A helical minibinder against a DUF1850 protein from Thermoproteaceae

A phenylalanine on a surface loop, with a leucine right beside it, was the most distinctive feature of this site. The loop lay near a patch of strands where more aromatic and aliphatic side chains were flanked by charged ones. The target was a DUF1850 domain-containing protein from Thermoproteaceae, possibly just one domain of it, and the binder had 94 residues. Every structure and binding effect described here was computed, and none was measured.

Target sequence: MSTEDYSWHTIAVGNSVLGVYNFVVLAAPPHWKVVVMPMASDVFSHVSRDGAKWVRDGEVKHFVKAGSKFYELEIKVRPGDKTGREGAPVDFGGHRGLYRVSREGFLKKSDVLTVEVYCPETDRTISVRLKGDGAPLEILGYLRHSRCH

Starting binder: SEEEILREALAYYRELVKNFVRAFPGHPDKVREILRALFDELEEAARENDWAKAREIVEKRVRELRKLRPDLTPNQIEEIKSAFYRLFLIALGQ

Predicted starting complex, target first:
């Protein structure tokens, strides 16, 4: 199965008062659609490459529809290199990431895919979690087309 | 179609009832009552494409569930909210 045909999803995280938005671009199988939830409050100082830096943790939660399957998509961003040693390697936008599968749930147990990557260009760790109708391992081959900055 | 959307929403709603009765075992009738009201309200909000109303409904019904189980953790509350939002999104037809 070729991963050269993919969908690209710009995930905006911002401060609506200041009008500053930060982006993670997630590459996924072509049939995946991100369903944007109303933002609760997920704030970074997004920054031109000229001199601004990441100064806050941030998170956003959306849903993904992948055909008949449904996932909650959670993206967290933290300053510095906060990647653990747990997981197997995955290529995230040309950076070495780690992925793992865990089984979680209160209402219903399900497998959760977690991907973590350090972005040296912005000095941030990005964590992507997909929870819902299983752990969607099919995304792993697409993540090389993602952007962490 | 509207008929297919309603069928999918009802199927997910039935799954929610089973999972919630299991998670709130001392309160099966109250749980069913809360989820029935939630379903009806989210269907109405979906017909109106009213996300703010959906959020208010979700927050209200979560507060009622917390009264039945005051020991719910923040992660468990987030899982409950996510399940309710999934029902709303199905009712919207995405």
């Amino acid at each position: 199965m070729s991963t050269e045909d993919y969908s690209w999803h710009t995930i905006a995280v911002g401060n609506s008062v200041l009008g500053v938005y930060n982006f993670v671009v997630l590459a996924a199988p072509p049939h995946w659609k991100v369903v944007v939830m109303p933002m609760a409050s997920d704030v970074f100082s997004h920054v031109s490459r000229d001199g601004a830096k990441w100064v806050r943790d941030g998170e956003v939660k959306h849903f993904v529809k992948a055909g008949s399957k449904f996932y909650e998509l959670e993206i967290k961003v933290r300053p510095g290199d906060k990647t653990g040693r747990e997981g197997a390697p995955v290529d995230f936008g040309g950076h070495r990431g780690l992925y793992r599968v865990s089984r979680e749930g209160f209402l219903k147990k399900s497998d959760v895919l977690t991907v973590e990557v350090y972005c040296p260009e912005t000095d941030r760790t990005i964590s992507v979690r997909l929870k819902g109708d299983g752990a969607p391992l099919e995304i792993l081959g697409y993540l090389r087309h993602s952007r962490c900055h | 179609s509207e008929e297919e959307i309603l069928r999918e929403a009802l199927a997910y709603y039935r799954e929610l009832v089973k999972n919630f009765v299991r998670a709130f075992p001392g309160h099966p009738d109250k749980v069913r009552e809360i989820l029935r009201a939630l379903f009806d309200e989210l269907e109405e909000a979906a017909r109106e494409n009213d996300w703010a109303k959906a959020r208010e409904i979700v927050e209200k019904r979560v507060r009622e569930l917390r009264k039945l189980r005051p020991d719910l953790t923040p992660n468990q509350i987030e899982e409950i909210k996510s399940a309710f939002y999934r029902l709303f999104l199905i009712a919207l037809g995405q």

The loop pair was the target's F106 and L107. The binder surrounded it with its first helix, a connecting loop and the start of its fourth helix. The rest of that helix ran across the target's V35, M37, F63 and F70, while the binder's third helix met the target's M37 and P38. Each candidate carried mutations in the binder and was compared with the baseline, the best design up to that point.

Q94V gave a predicted gain. At the very end of the binder, glutamine had only grazed the target's K65. Valine settled against the target's V35, and its backbone formed a hydrogen bond with K65. A compact nonpolar side chain probably suited this edge of the hydrophobic patch better than a flexible amide. This candidate became the baseline.

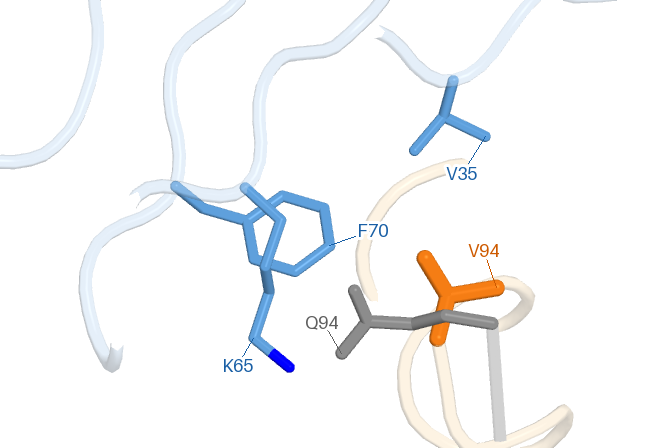
Q94V is shown near the target's V35, K65 and F70, with the old side chain in gray, the new one in orange and target residues in blue. Dashes in these pictures mark polar contacts in a single prediction; some don't hold up in repeat predictions, and the text doesn't count them.

R86F was predicted to diminish binding sharply. In the fourth helix, arginine had rested on the target's F70 and formed a salt bridge with its D133. Phenylalanine touched both F63 and F70 but could not pair with the acid. Elsewhere, the binder's E79 lost its salt bridge to the target's K131, and the binder's L89 came away from F70. The bulky ring may have unsettled its neighbors, though the contacts did not single out a cause. The baseline stood.

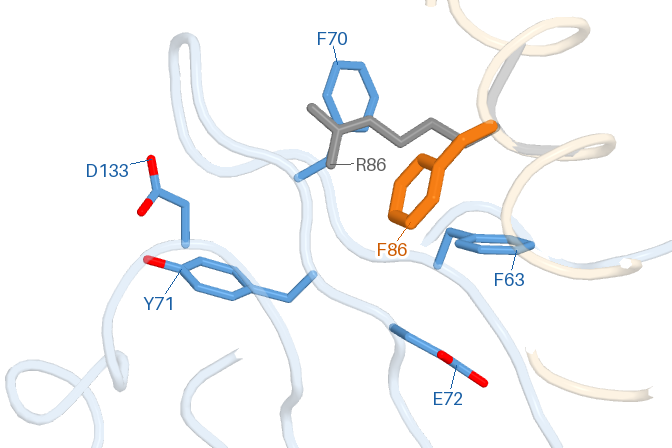
R86F is shown with the target's F63, F70, E72 and D133.

R55Y/E79A underperformed in silico and was dropped. In the third helix, arginine had touched the target's M39, whereas tyrosine lay against P38 and M39 and hydrogen bonded to their backbone. In the fourth helix, glutamate had lain along the target's G105, F106 and L107, hydrogen bonding to the backbone of the latter two and pairing with K131. Alanine kept only a contact with F106. Losing that polar network plausibly outweighed anything the tyrosine added, but the two mutations were not separated.

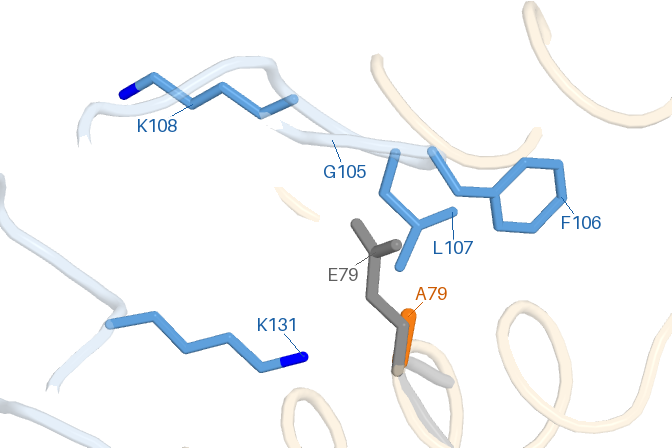
E79A is shown beside the target's loop from G105 to K108 and its K131.

With L89Q, the binder was less likely to bind, by the model. Leucine, late in the fourth helix, had nestled among the target's V35, M37, F63 and F70. Glutamine reached only F63, and the binder's R86 lost its salt bridge to the target's D133. An amide was probably a poor match for such oily surroundings, and leucine stayed.

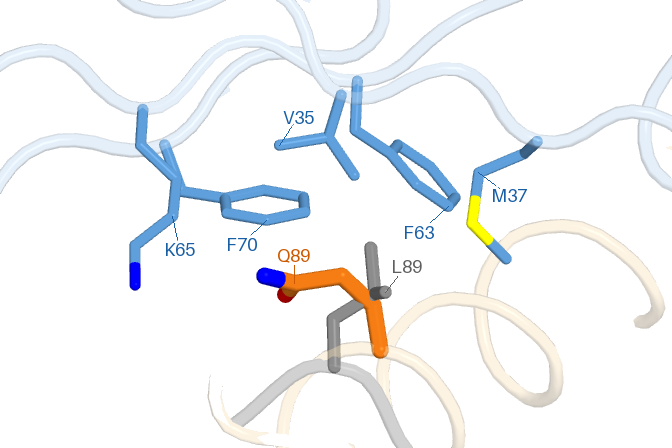
L89Q is shown among the target's V35, M37, F63 and F70.

A23E/E79L brought a large predicted loss. The binder's A23, in the first helix, had sat against the target's F106, while E79 had gripped the backbone of the same loop. The model could not place this candidate reliably, so there were no new contacts to read. A charge beside the aromatic ring and a leucine unable to make side-chain hydrogen bonds were both plausible liabilities. Neither was kept.

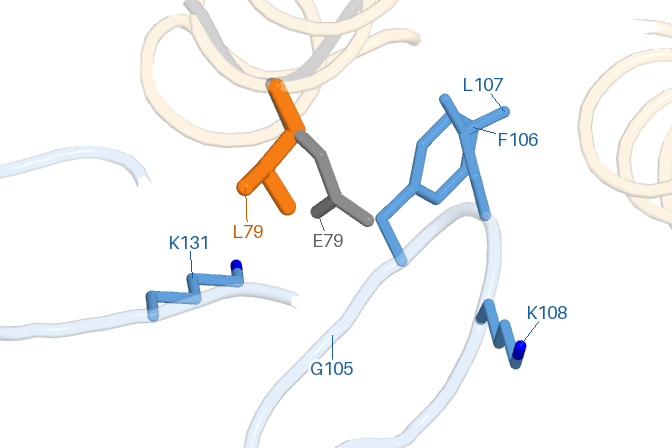
E79L, with the candidate laid onto the earlier design's pose, is shown near the target's F106, L107 and K131.

E79R/R86F was predicted to be severely damaging. Arginine at 79 gave up the glutamate's hold on the target loop. It found a salt bridge with the target's E72, but brought positive charge close to K61 and K131. Phenylalanine at 86 spread over the target's F63, F70, Y71 and E72, without the old link to D133. The binder's R69 also left the target's F106, and L89 left F70. R86F had already done badly alone, so the cost of the charge reversal could not be read off, and the baseline held.

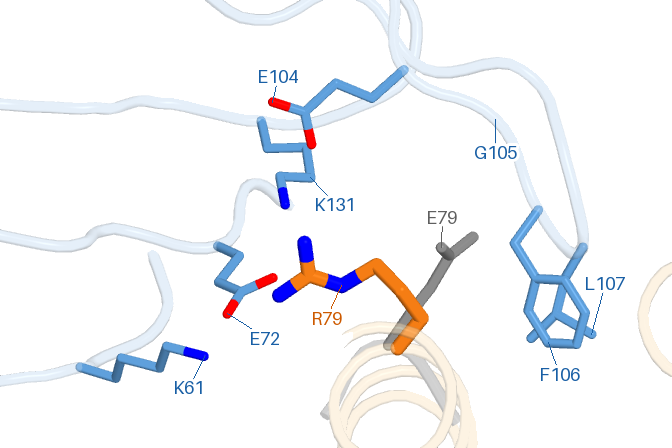
E79R is shown with the target's K61, E72, F106, L107 and K131.

E78D was predicted to be tolerated, with no real change. Glutamate at this fourth-helix position had formed a salt bridge with the target's K61, and the shorter aspartate did the same. The length of the acid apparently mattered little. With no gain, the baseline kept E78.

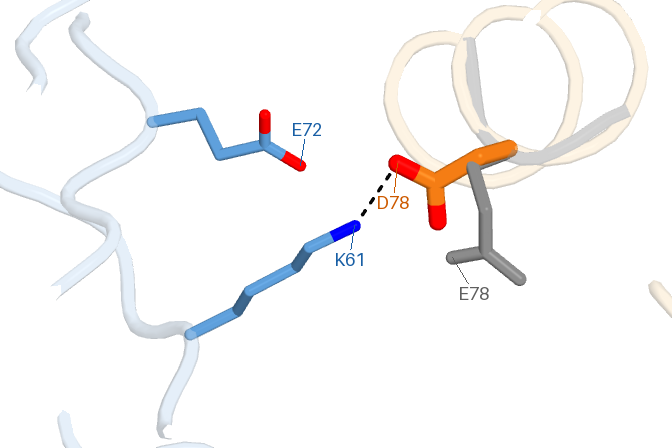
E78D is shown near the target's K61 and E72.

S82M/R86H outperformed the baseline in silico. Serine, midway along the fourth helix, had hydrogen bonded to the target's E72. Methionine instead lay across K61, F63 and E72, where its long, flexible chain could cover both the ring and the carbon stems of the charged residues. One turn on, histidine gave up arginine's salt bridge to D133 and touched F63 as well as F70. The binder's V94 also reached F70. Fuller coverage of the strands probably made up for the lost polar bonds, although the credit belonged to the pair. Both mutations joined Q94V in the new baseline.

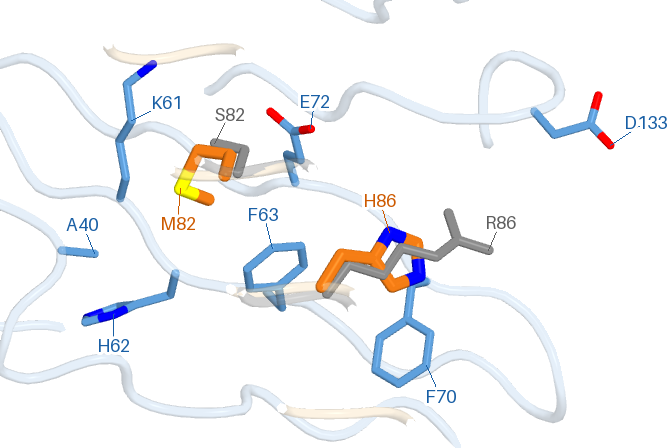
S82M and R86H are shown with the target's K61, F63, F70, E72 and D133.

L89F led to a predicted loss. Phenylalanine touched the same target residues as leucine had, namely V35, M37, F63 and F70, but the binder's V94 lost contact with F70. The larger, rigid ring may have crowded the patch. Together with L89Q, this suggested that shape mattered here as well as hydrophobicity, and leucine was retained.

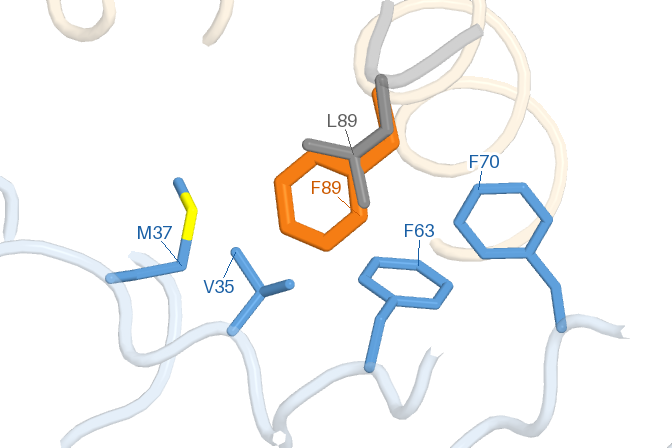
L89F is shown among the target's V35, M37, F63 and F70.

E79P/Y85F was predicted to diminish binding greatly and was set aside. Proline only brushed the target's L107, the glutamate's hydrogen bonds to the loop were gone, and the binder's R69 slipped off the target's F106. Proline also tends to distort a helix. Further along that helix, phenylalanine at 85 kept the tyrosine's contacts with the target's M37, M39 and F63. Suspicion therefore fell mainly on position 79, though Y85F was not tested alone.

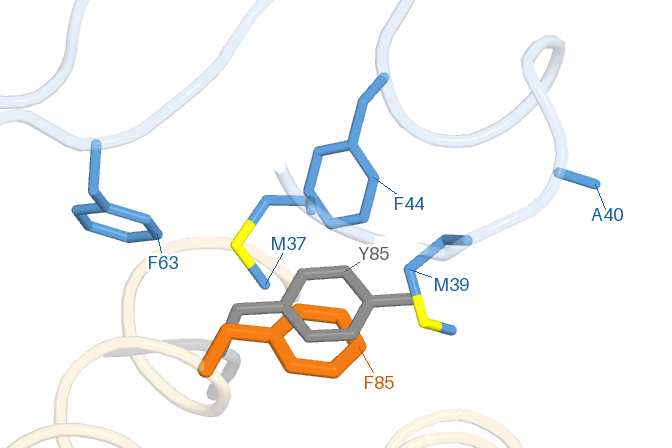
Y85F is shown with the target's M37, M39 and F63.

V94W left predicted binding about the same. Tryptophan preserved the valine's contacts with the target's V35 and F70 and the backbone hydrogen bond to K65, and it also reached K33. The end of the chain seemed to have room for a large nonpolar group without rewarding it. Valine remained.

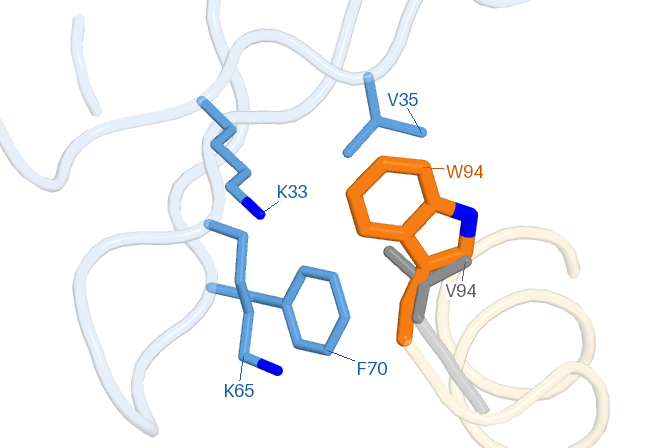
V94W is shown near the target's K33, V35, K65 and F70.

I80V/L89F fell far below the baseline in silico. Isoleucine at 80, in the fourth helix, had touched the target's F106 and L107, and the shorter valine touched only L107. Phenylalanine at 89 kept V35, M37 and F63 but this time missed F70. The target's M37 also lost contact with the binder's W51 and gained one with M82. Since L89F alone had cost less, trimming I80 probably added to the damage, at least in this combination. Neither mutation was carried forward.

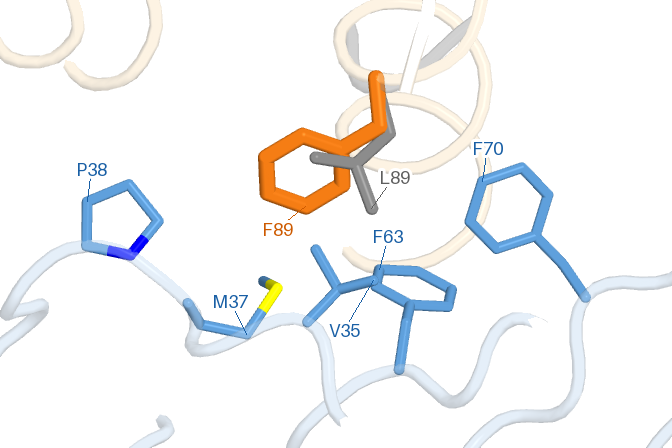
L89F, from the I80V/L89F candidate, is shown with the target's V35, M37, F63 and F70.

F20V/H86L was predicted to be neutral. Valine in the first helix still met the target's L107, as phenylalanine had, and leucine at 86 met F63 and F70, as histidine had. Nearby, the binder's I90 picked up the target's F70 as L89 let it go, and Y85 lost F63. Neither position appeared to require a ring, although opposing effects could have cancelled. The baseline did not change.

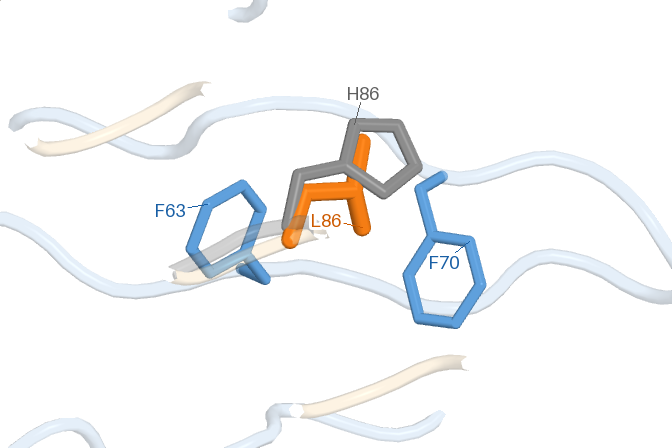
H86L is shown against the target's F63 and F70.

W51V/E79V made the binder far less likely to bind, by the model. The tryptophan in the third helix had covered the target's M37, P38 and M39, and the glutamate had held the loop at F106 and L107. No trustworthy placement emerged for the candidate. Valine offered neither the broad surface of the one nor the carboxylate of the other, so two separate footholds may have weakened at once. Both original residues stayed.

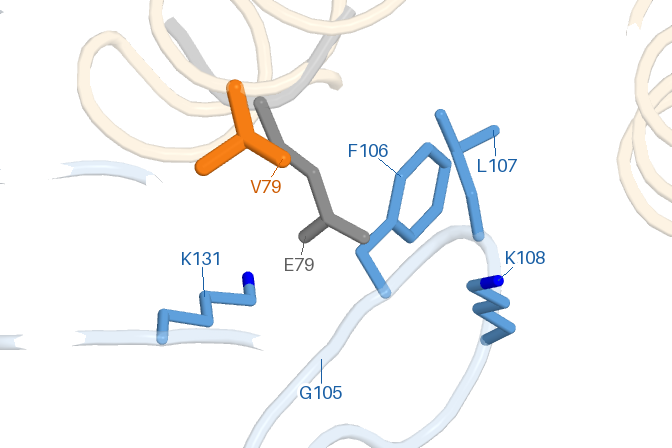
E79V, with the candidate laid onto the earlier design's pose, is shown near the target's F106, L107 and K131.

For L72Q, the model predicted neither gain nor loss. The binder's L72, in the loop before the fourth helix, had touched the target's F106, whereas glutamine made no lasting contact with the target. That contact was probably peripheral, since other binder residues also surrounded the ring. The mutation was not adopted.

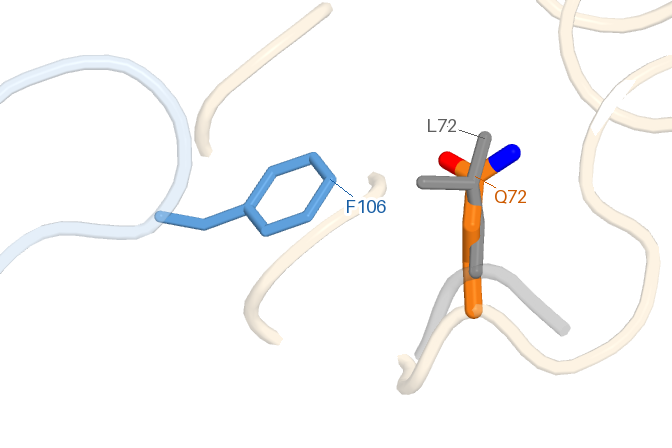
L72Q is shown near the target's F106.

E79Y produced a large predicted loss. Tyrosine still lay along the target's G105, F106 and L107, but it replaced the glutamate's hydrogen bonds to the F106 and L107 backbone with bonding to the backbone of K108. Around it, the binder's R22 lost its hydrogen bond to the L107 backbone, A23 shifted from F106 to L107, and I80 lost L107. As a lone mutation, this gave the clearest sign that covering the loop was not enough. The glutamate probably held it in a shape that suited the surrounding residues, and E79 was kept.

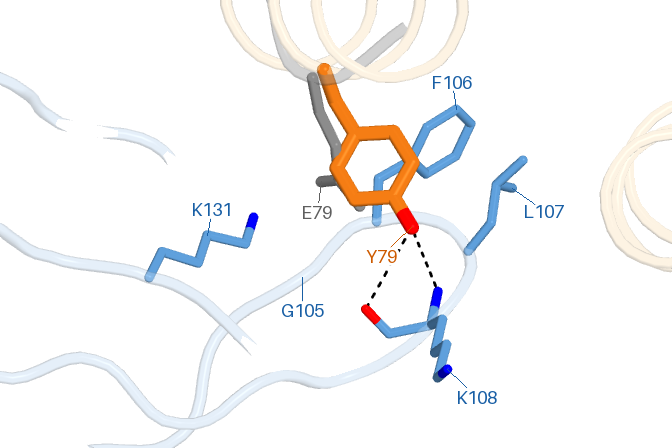
E79Y is shown beside the target's loop from G105 to K108 and its K131.

The best design overall was the one carrying S82M/R86H/Q94V. It was far more likely to bind than the starting design, by the model, and its interface was predicted with confidence.

Final binder: SEEEILREALAYYRELVKNFVRAFPGHPDKVREILRALFDELEEAARENDWAKAREIVEKRVRELRKLRPDLTPNQIEEIKMAFYHLFLIALGV

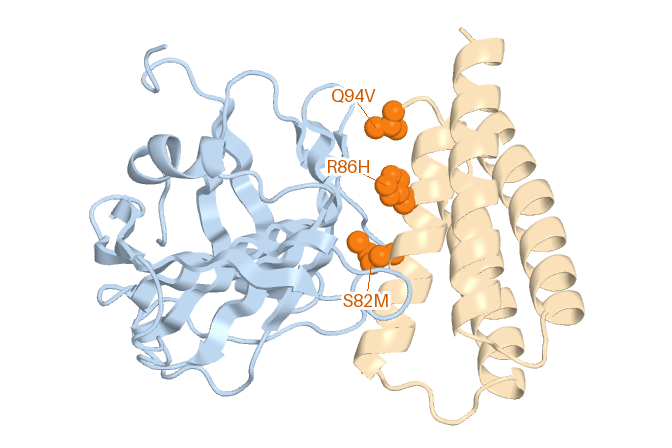
The final complex is shown with the target in pale blue, the binder in pale orange and the side chains that differ from the start as orange spheres.

At the target's F106 and L107, the predictions favored a polar anchor within a nonpolar surround. The anchor was the binder's E79, hydrogen bonded to the loop backbone, and every candidate that replaced it lost ground, though only tyrosine was tried alone. Beside it they favored keeping the full length of I80. Positions 20 and 72 seemed more forgiving, and either acid at 78 served opposite the target's K61.

Across the strands, the predictions favored well-fitted, largely nonpolar side chains on the binder: leucine at 89, methionine at 82 together with histidine or possibly leucine at 86, and a hydrophobic residue at 94, where valine was enough. The binder's W51 and Y85 covered the region around the target's M37 and M39, but their individual worth remained untested. The changes to avoid, by the model, were removing the glutamate at 79, placing phenylalanine at 86 or 89, and putting a polar side chain such as glutamine at 89, in the middle of the hydrophobic patch.